Side-chain swaps in a nanobody against acylphosphatase

The target is acylphosphatase: MSDQRIHIFVTGKVQGVFFRQTLKTMAEKNNIFGWVKNLKDGRVEAVLEGNQEKISRMIEWSHGGPPNAQVEDVEIRNETFIGEFSKFDVLY

The starting nanobody, numbered sequentially along its chain: QVQLVESGGGLVQPGGSLRLSCAASGFKLSTLIHYWVRQAPGKGPEWLSHMMREEHGVKYTDSVKGRFTISRDNAKNTLYLQMNSLKPDDTAVYYCVATPYEGKARMYWGQGTQVTVSS

Predicted complex (target, then binder):
Amino acid sequence: MSDQRIHIFVTGKVQGVFFRQTLKTMAEKNNIFGWVKNLKDGRVEAVLEGNQEKISRMIEWSHGGPPNAQVEDVEIRNETFIGEFSKFDVLY
Amino acid sequence: QVQLVESGGGLVQPGGSLRLSCAASGFKLSTLIHYWVRQAPGKGPEWLSHMMREEHGVKYTDSVKGRFTISRDNAKNTLYLQMNSLKPDDTAVYYCVATPYEGKARMYWGQGTQVTVSS
Repeated sequence: MSDQRIHIFVTGKVQGVFFRQTLKTMAEKNNIFGWVKNLKDGRVEAVLEGNQEKISRMIEWSHGGPPNAQVEDVEIRNETFIGEFSKFDVLY
Repeated sequence: QVQLVESGGGLVQPGGSLRLSCAASGFKLSTLIHYWVRQAPGKGPEWLSHMMREEHGVKYTDSVKGRFTISRDNAKNTLYLQMNSLKPDDTAVYYCVATPYEGKARMYWGQGTQVTVSS
């Protein structure tokens, strides 16, 4: 399976519920690199690079999120894999 | 149980059109987020479009924008992908994907339908 890069935007009750921190934990377990941050409009934005099967698992998880989240939408944008990340960061 | 079944694929000439169908059972499509995804040989999944469960949510990736249109028939519980102006680069297996709702993390995928665009 090839490596993939995706850019996602998560809409709903997704800030203040440990979404970013839990996403980081999941990314680390799946050898996914990139970052996640909260946007001023209330969404969560993330960039994920890694194995495409593991990326699919991260997308699936993002539709539910942590227990207190209420996810209404996940926008998924395809990007060219670059391999530019060596860790997964929460950005502020 | 939840099932998604794609149909309508086939062989078509460049410039042609096809309409794919995705019949759903075990849940109502109107209550979930839906995607069309394609995977060409040797490539990763390309997320083409999604339709939100609310009236406002249809978005397309740039490579298909203006050529592909998604729609839903709630009475038939069926999602459609109208594909126009097809190019050889559109050759792929096309999947209908529906998301979990209310706290479940399982994404449902159909079996896929092959679209081949060739002279």

Every structure and binding outcome here comes from computation, not from experiment.

Nanobody Y35, in CDR1, hydrogen-bonds to target H63 and the V74 backbone and rests against H63 and I76. Nanobody M107, in CDR3, lies against target I59, E60 and H63. What do Y35->N and M107->N do together?

The predicted effect is strongly negative, and the nanobody cannot be placed reliably on the target. Small, polar asparagines probably cannot replace the lost packing, though neither swap can be blamed alone. The starting design remains the current lead.

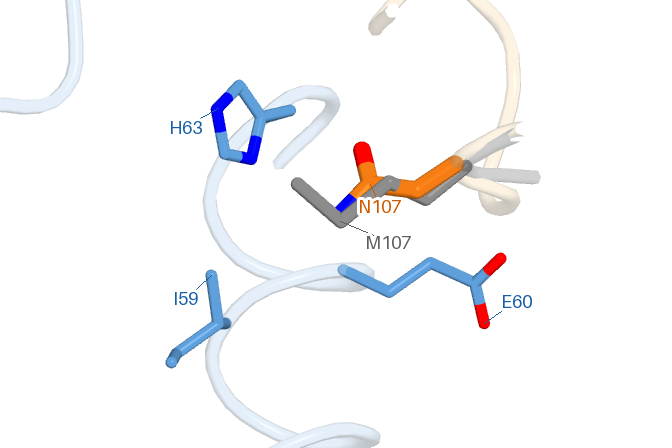
M107->N overlaid on the earlier pose near target I59, E60 and H63, with the old side chain gray, the new one orange and target residues blue. Each close-up shows one of several predicted models, with close polar atoms joined by dashes; the text goes by what most predictions agree on, which may be fewer bonds.

What if M107->L is paired with R106->T, at a CDR3 neighbor that only grazes target E60?

Predicted binding is about unchanged, and neither swap is kept. T106 still grazes E60. L107 retains a backbone hydrogen bond to target E60 and packing with E60 and H63, though not I59. Leucine seems a fair hydrophobic stand-in for methionine.

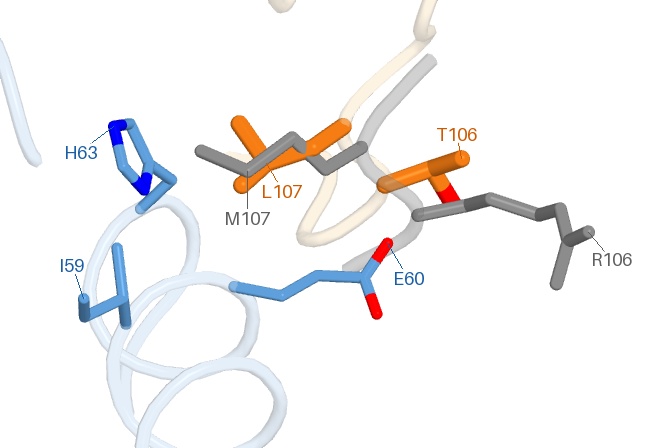
M107->L and R106->T beside target I59, E60 and H63.

In CDR2, M52 leans on target D73. How does M52->S fare?

The swap is expected to hurt. S52 hardly reaches D73. Nanobody Y101 gains contact with target E72, but R53 loses its hydrogen bond to the E72 backbone, and W47 and M107 leave target I59. Methionine's bulk may help seat the wider interface.

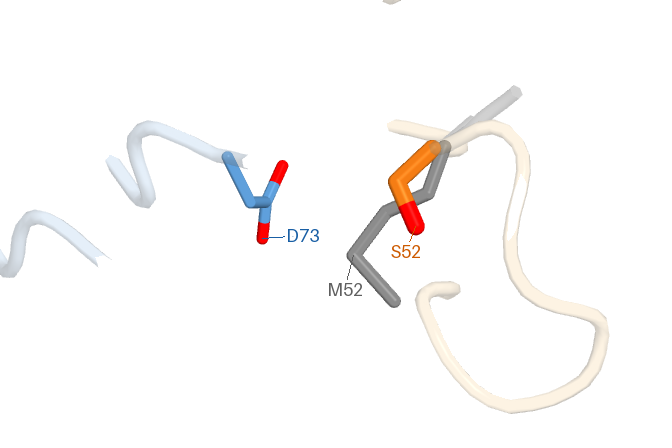
M52->S beside target D73.

Nanobody Y35 and the CDR3 residue T99 both touch target H63. What follows from Y35->Q with T99->I?

The result is a large predicted loss, with no dependable binding geometry. Glutamine can form hydrogen bonds but lacks tyrosine's ring and reach, a plausible cause, although this trial cannot separate the swaps.

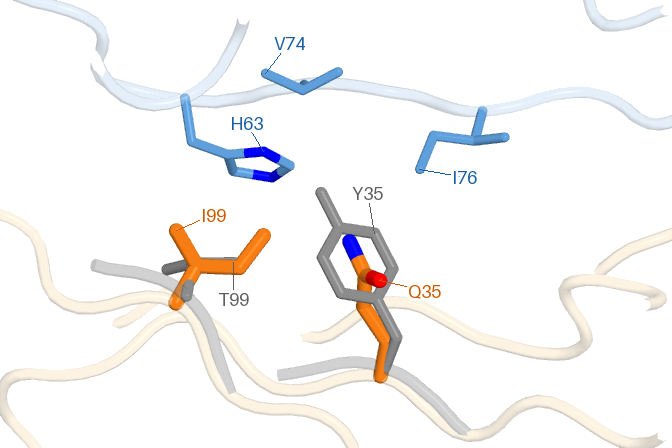
Y35->Q and T99->I overlaid on the earlier pose near target H63, V74 and I76.

H50, in CDR2, hydrogen-bonds to target D73 and sits against E75, while A105, in CDR3, brushes target E60. Are H50->Y and A105->H expected to help or hurt?

Together they are expected to hurt. Y50 keeps the E75 contact but loses the D73 bond, which may explain the decline. Nanobody H105 now meets target G64, and I33 meets target H63.

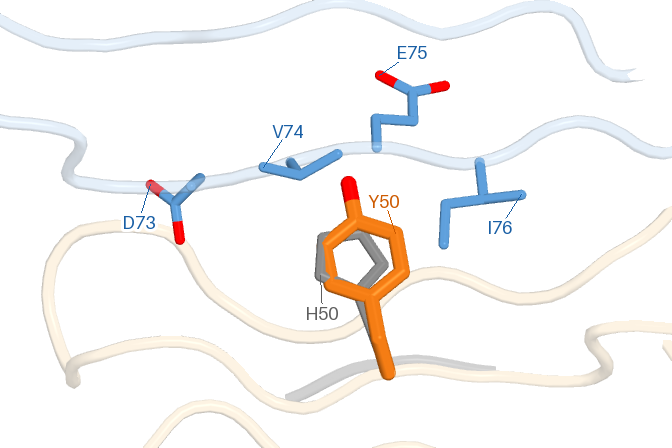
H50->Y beside target D73, V74, E75 and I76.

I33, in CDR1, touches target D73, and nanobody M107 covers the target helix at I59, E60 and H63. What comes of I33->K with M107->Y?

A large loss is predicted, and the complex has no trustworthy arrangement. Lysine may be costly to bury even near an acid, or tyrosine may crowd the helix.

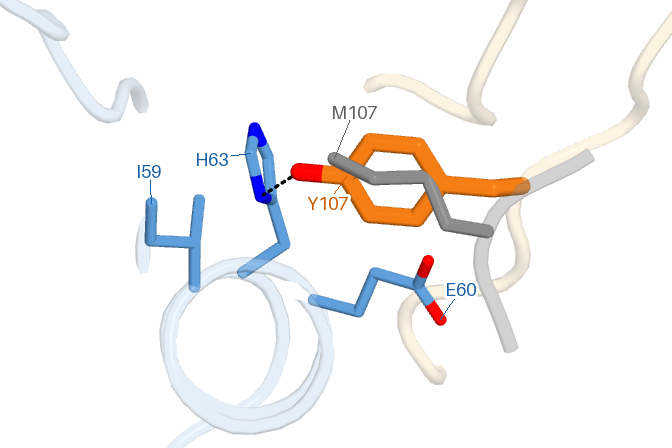
M107->Y beside target I59, E60 and H63.

What does H50->Y do alone, replacing the histidine that bonds to target D73?

Its predicted effect is strongly negative, leaving the nanobody's placement uncertain. The larger ring probably suits this polar spot poorly, and the comparison suggests that A105->H cushions the loss when the two are combined.

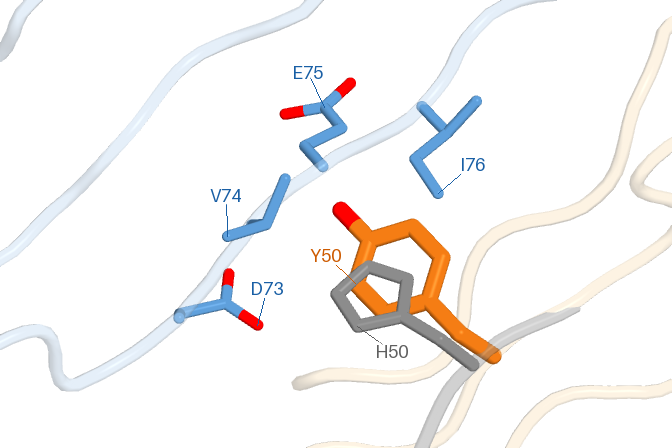
H50->Y with target D73, V74, E75 and I76.

Nanobody I33 contacts target D73, whereas G57, in CDR2, has no lasting target contact. How do I33->F and G57->E turn out?

They bring a large predicted gain, and both enter the current lead. F33 nestles against target H63, V71 and E72, although nanobody R53 loses its bond to the E72 backbone. E57 makes no steady contact. A ring bridging the target's helix and strand is the likelier cause, but neither swap is tested alone.

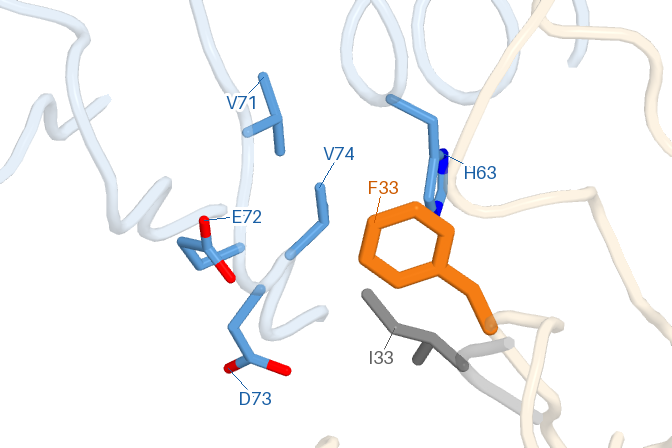
I33->F beside target H63, V71, E72, D73 and V74.

On this background, what is the effect of T99->I, where the threonine lies against target H63?

The predicted effect is positive, and the swap joins the current lead. I99 touches the same histidine, perhaps offering its ring more nonpolar surface. This points toward Y35->Q as the trouble in the earlier pairing, though the background differs.

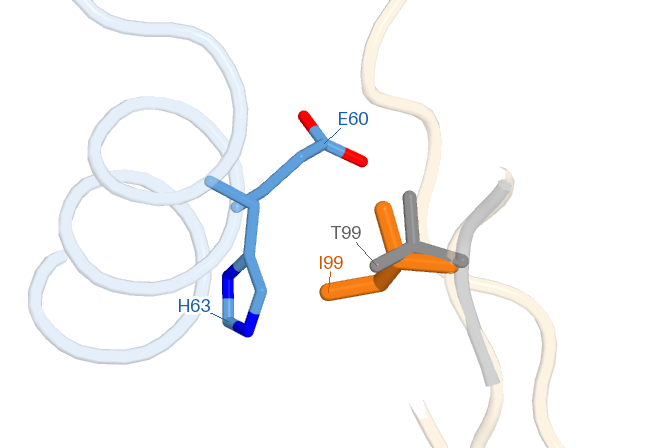
T99->I beside target E60 and H63.

Nanobody Y35 still bonds to target H63 and the V74 backbone. What happens with Y35->I?

It is expected to hurt greatly, and no convincing complex emerges. Isoleucine is hydrophobic but has no hydroxyl, so nonpolar contact alone appears insufficient here.

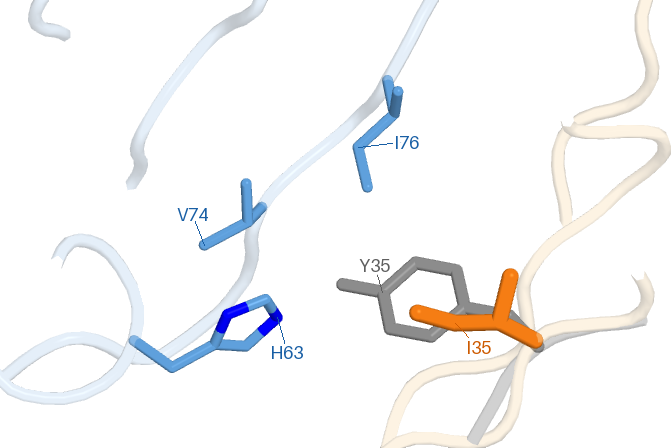
Y35->I overlaid on the earlier pose near target H63, V74 and I76.

And what about Y35->S, which puts a different hydroxyl-bearing residue at that site?

This too is a large predicted loss with no reliable placement. Serine is probably too short to reach tyrosine's partners, and it offers no ring to target H63 and I76.

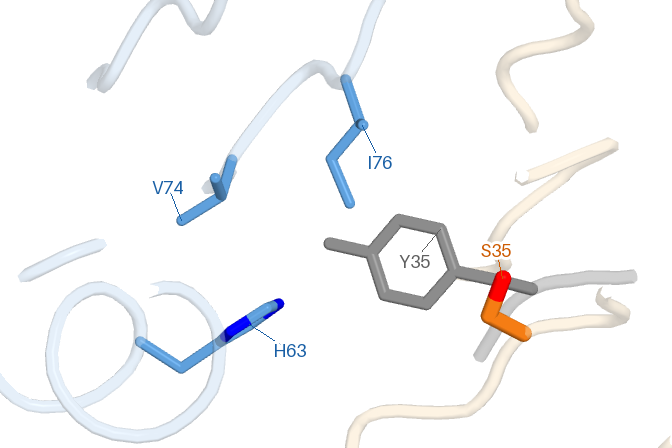
Y35->S beside target H63, V74 and I76.

Nanobody H50 contacts the acidic target residues D73 and E75, and I99 contacts target H63. How does the pair H50->K and I99->K do?

The predicted effect is strongly negative. K50 nonetheless forms a salt bridge with target D73 and a hydrogen bond to the V74 backbone, and K99 still touches H63. In CDR3, K104 bonds to the target G64 backbone, M107 trades target I59 for H63, and A105 loses H63. Burying charge may cost more than the new bonds repay, with either lysine possibly responsible.

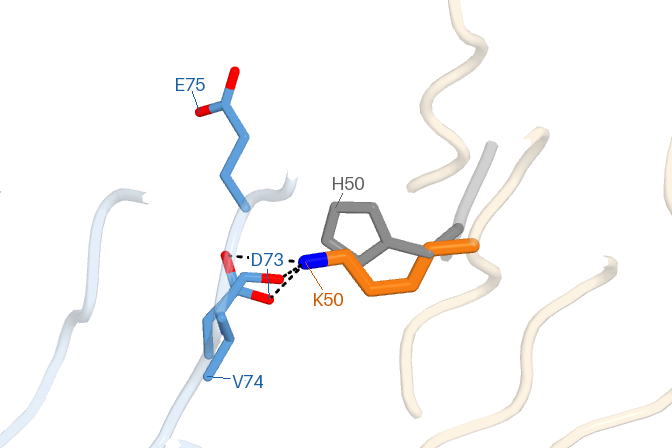
H50->K beside target D73, V74 and E75.

In the current lead, the CDR2 residue K59 makes only light contact with target E75. What does K59->E change?

It brings a large predicted loss, and the binding geometry becomes uncertain. Repulsion between the new glutamate and E75 is a likely reason, since charges interact without tight packing.

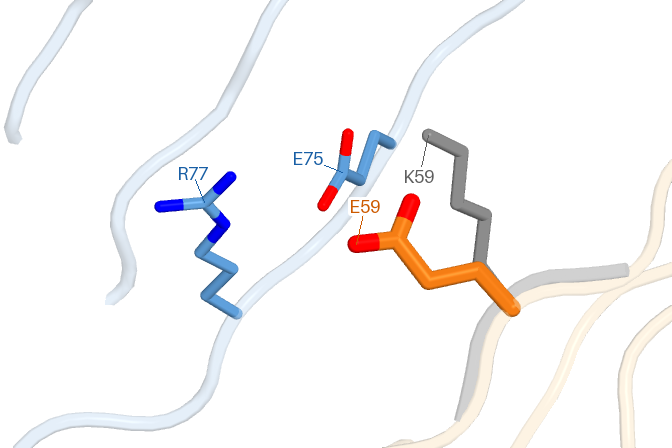
K59->E overlaid on the earlier pose near target E75 and R77.

Nanobody R106 likewise skims an acid, target E60. What is the outcome of R106->V?

The predicted effect is neutral, so the current lead stands. V106 also skims E60, and nanobody K59 settles against target E75. The positive charge at 106 appears dispensable.

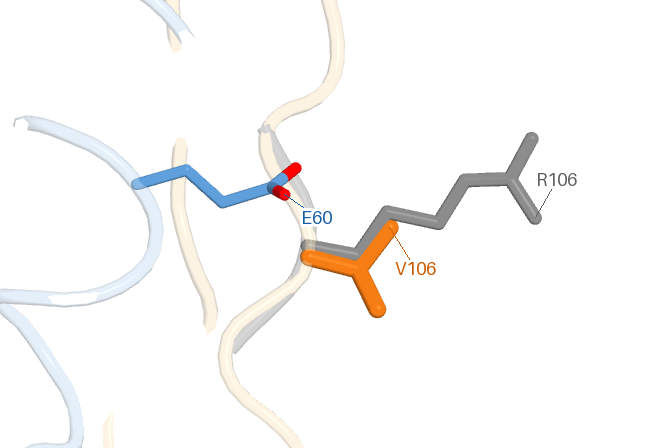
R106->V beside target E60.

With nanobody F33 against target H63, V71 and E72, and R106 near target E60, what do F33->L and R106->H produce?

They are expected to hurt considerably. L33 makes only glancing contact with target H63, D73 and V74. H106 gains a hydrogen bond to target E60 and K59 rests on target E75, while M107 loses target I59. Loss of the aromatic packing is the likelier cause, though it is not isolated.

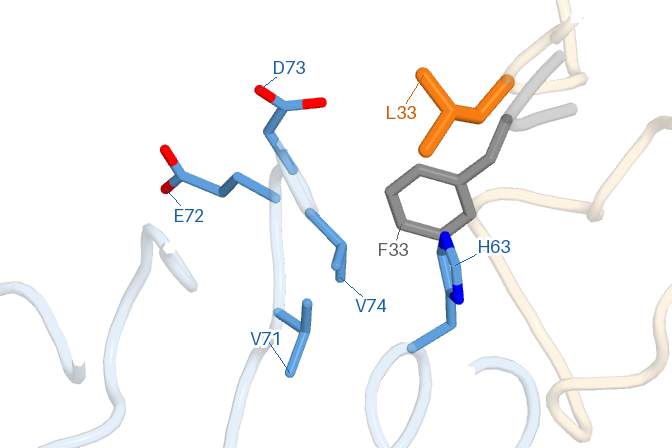
F33->L beside target H63, V71, E72, D73 and V74.

How does F33->W fare in place of the ring that meets target H63, V71 and E72?

A large predicted loss follows, with no well-defined complex. Tryptophan's double ring may be too big for the space that phenylalanine occupies.

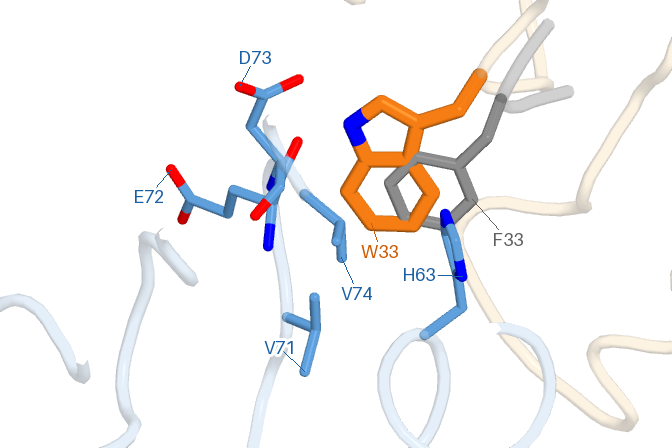
F33->W overlaid on the earlier pose near target H63, V71, E72, D73 and V74.

E102, in CDR3, has no persistent contact with the target. What does E102->G do?

It is expected to help, and the current lead takes it on. G102 makes no steady contact either, but nanobody R53 gains a salt bridge with target E72, and A105 closes against target E60. The effect seems indirect: glycine may let the loop settle differently, or removing a negative charge may suit this acidic surface.

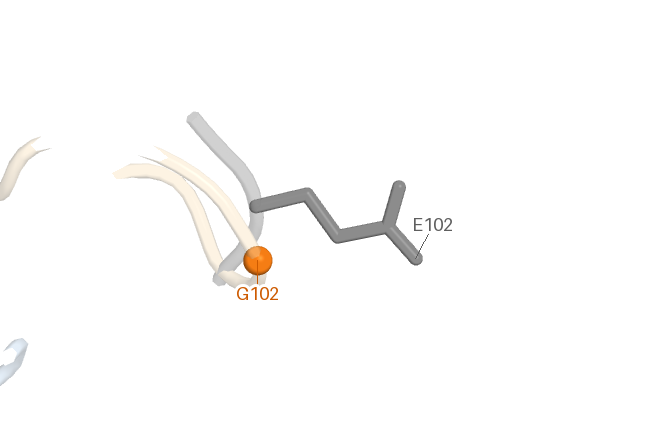
E102->G, with no target residue close enough to be drawn.

The best design overall carries I33->F, G57->E, T99->I and E102->G, for a large predicted gain over the start and a confidently modelled interface: QVQLVESGGGLVQPGGSLRLSCAASGFKLSTLFHYWVRQAPGKGPEWLSHMMREEHEVKYTDSVKGRFTISRDNAKNTLYLQMNSLKPDDTAVYYCVAIPYGGKARMYWGQGTQVTVSS

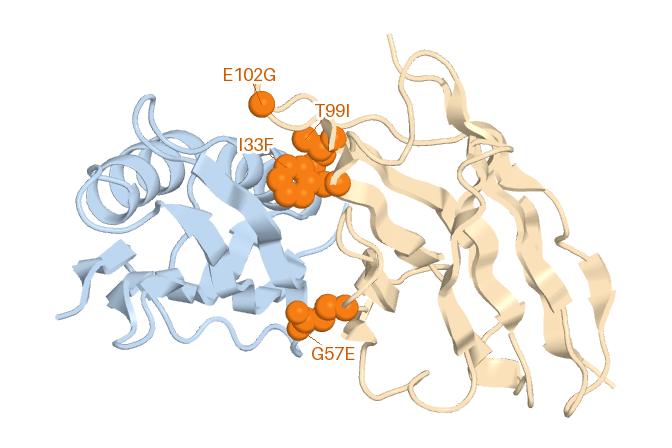
The whole final complex, with the target pale blue, the nanobody pale orange and the side chains that differ from the start as orange spheres.

Against this target, the predictions favor surrounding its H63 with well-fitted aromatic and nonpolar side chains: phenylalanine at nanobody position 33, tyrosine at 35 and isoleucine at 99. Methionine at 107 covers the adjoining helix surface, with leucine apparently tolerated. Along the target's acidic strand, they favor nanobody H50 and M52 at D73 and K59 near E75, while R53 pairs with E72. Framework residues P45, E46, W47 and T61 add contacts around target Q4, Q52, I59, I76 and N78, though no trial varies them.

There appears to be freedom at nanobody position 106, and glycine is favored over glutamate at 102. The predictions argue against shrinking Y35 or M52, putting tryptophan at 33 or tyrosine at 50, and placing an acid at 59. Less certainly, since the evidence comes from paired swaps, they also disfavor leucine at 33, lysine at 33, 50 or 99, and asparagine or tyrosine at 107.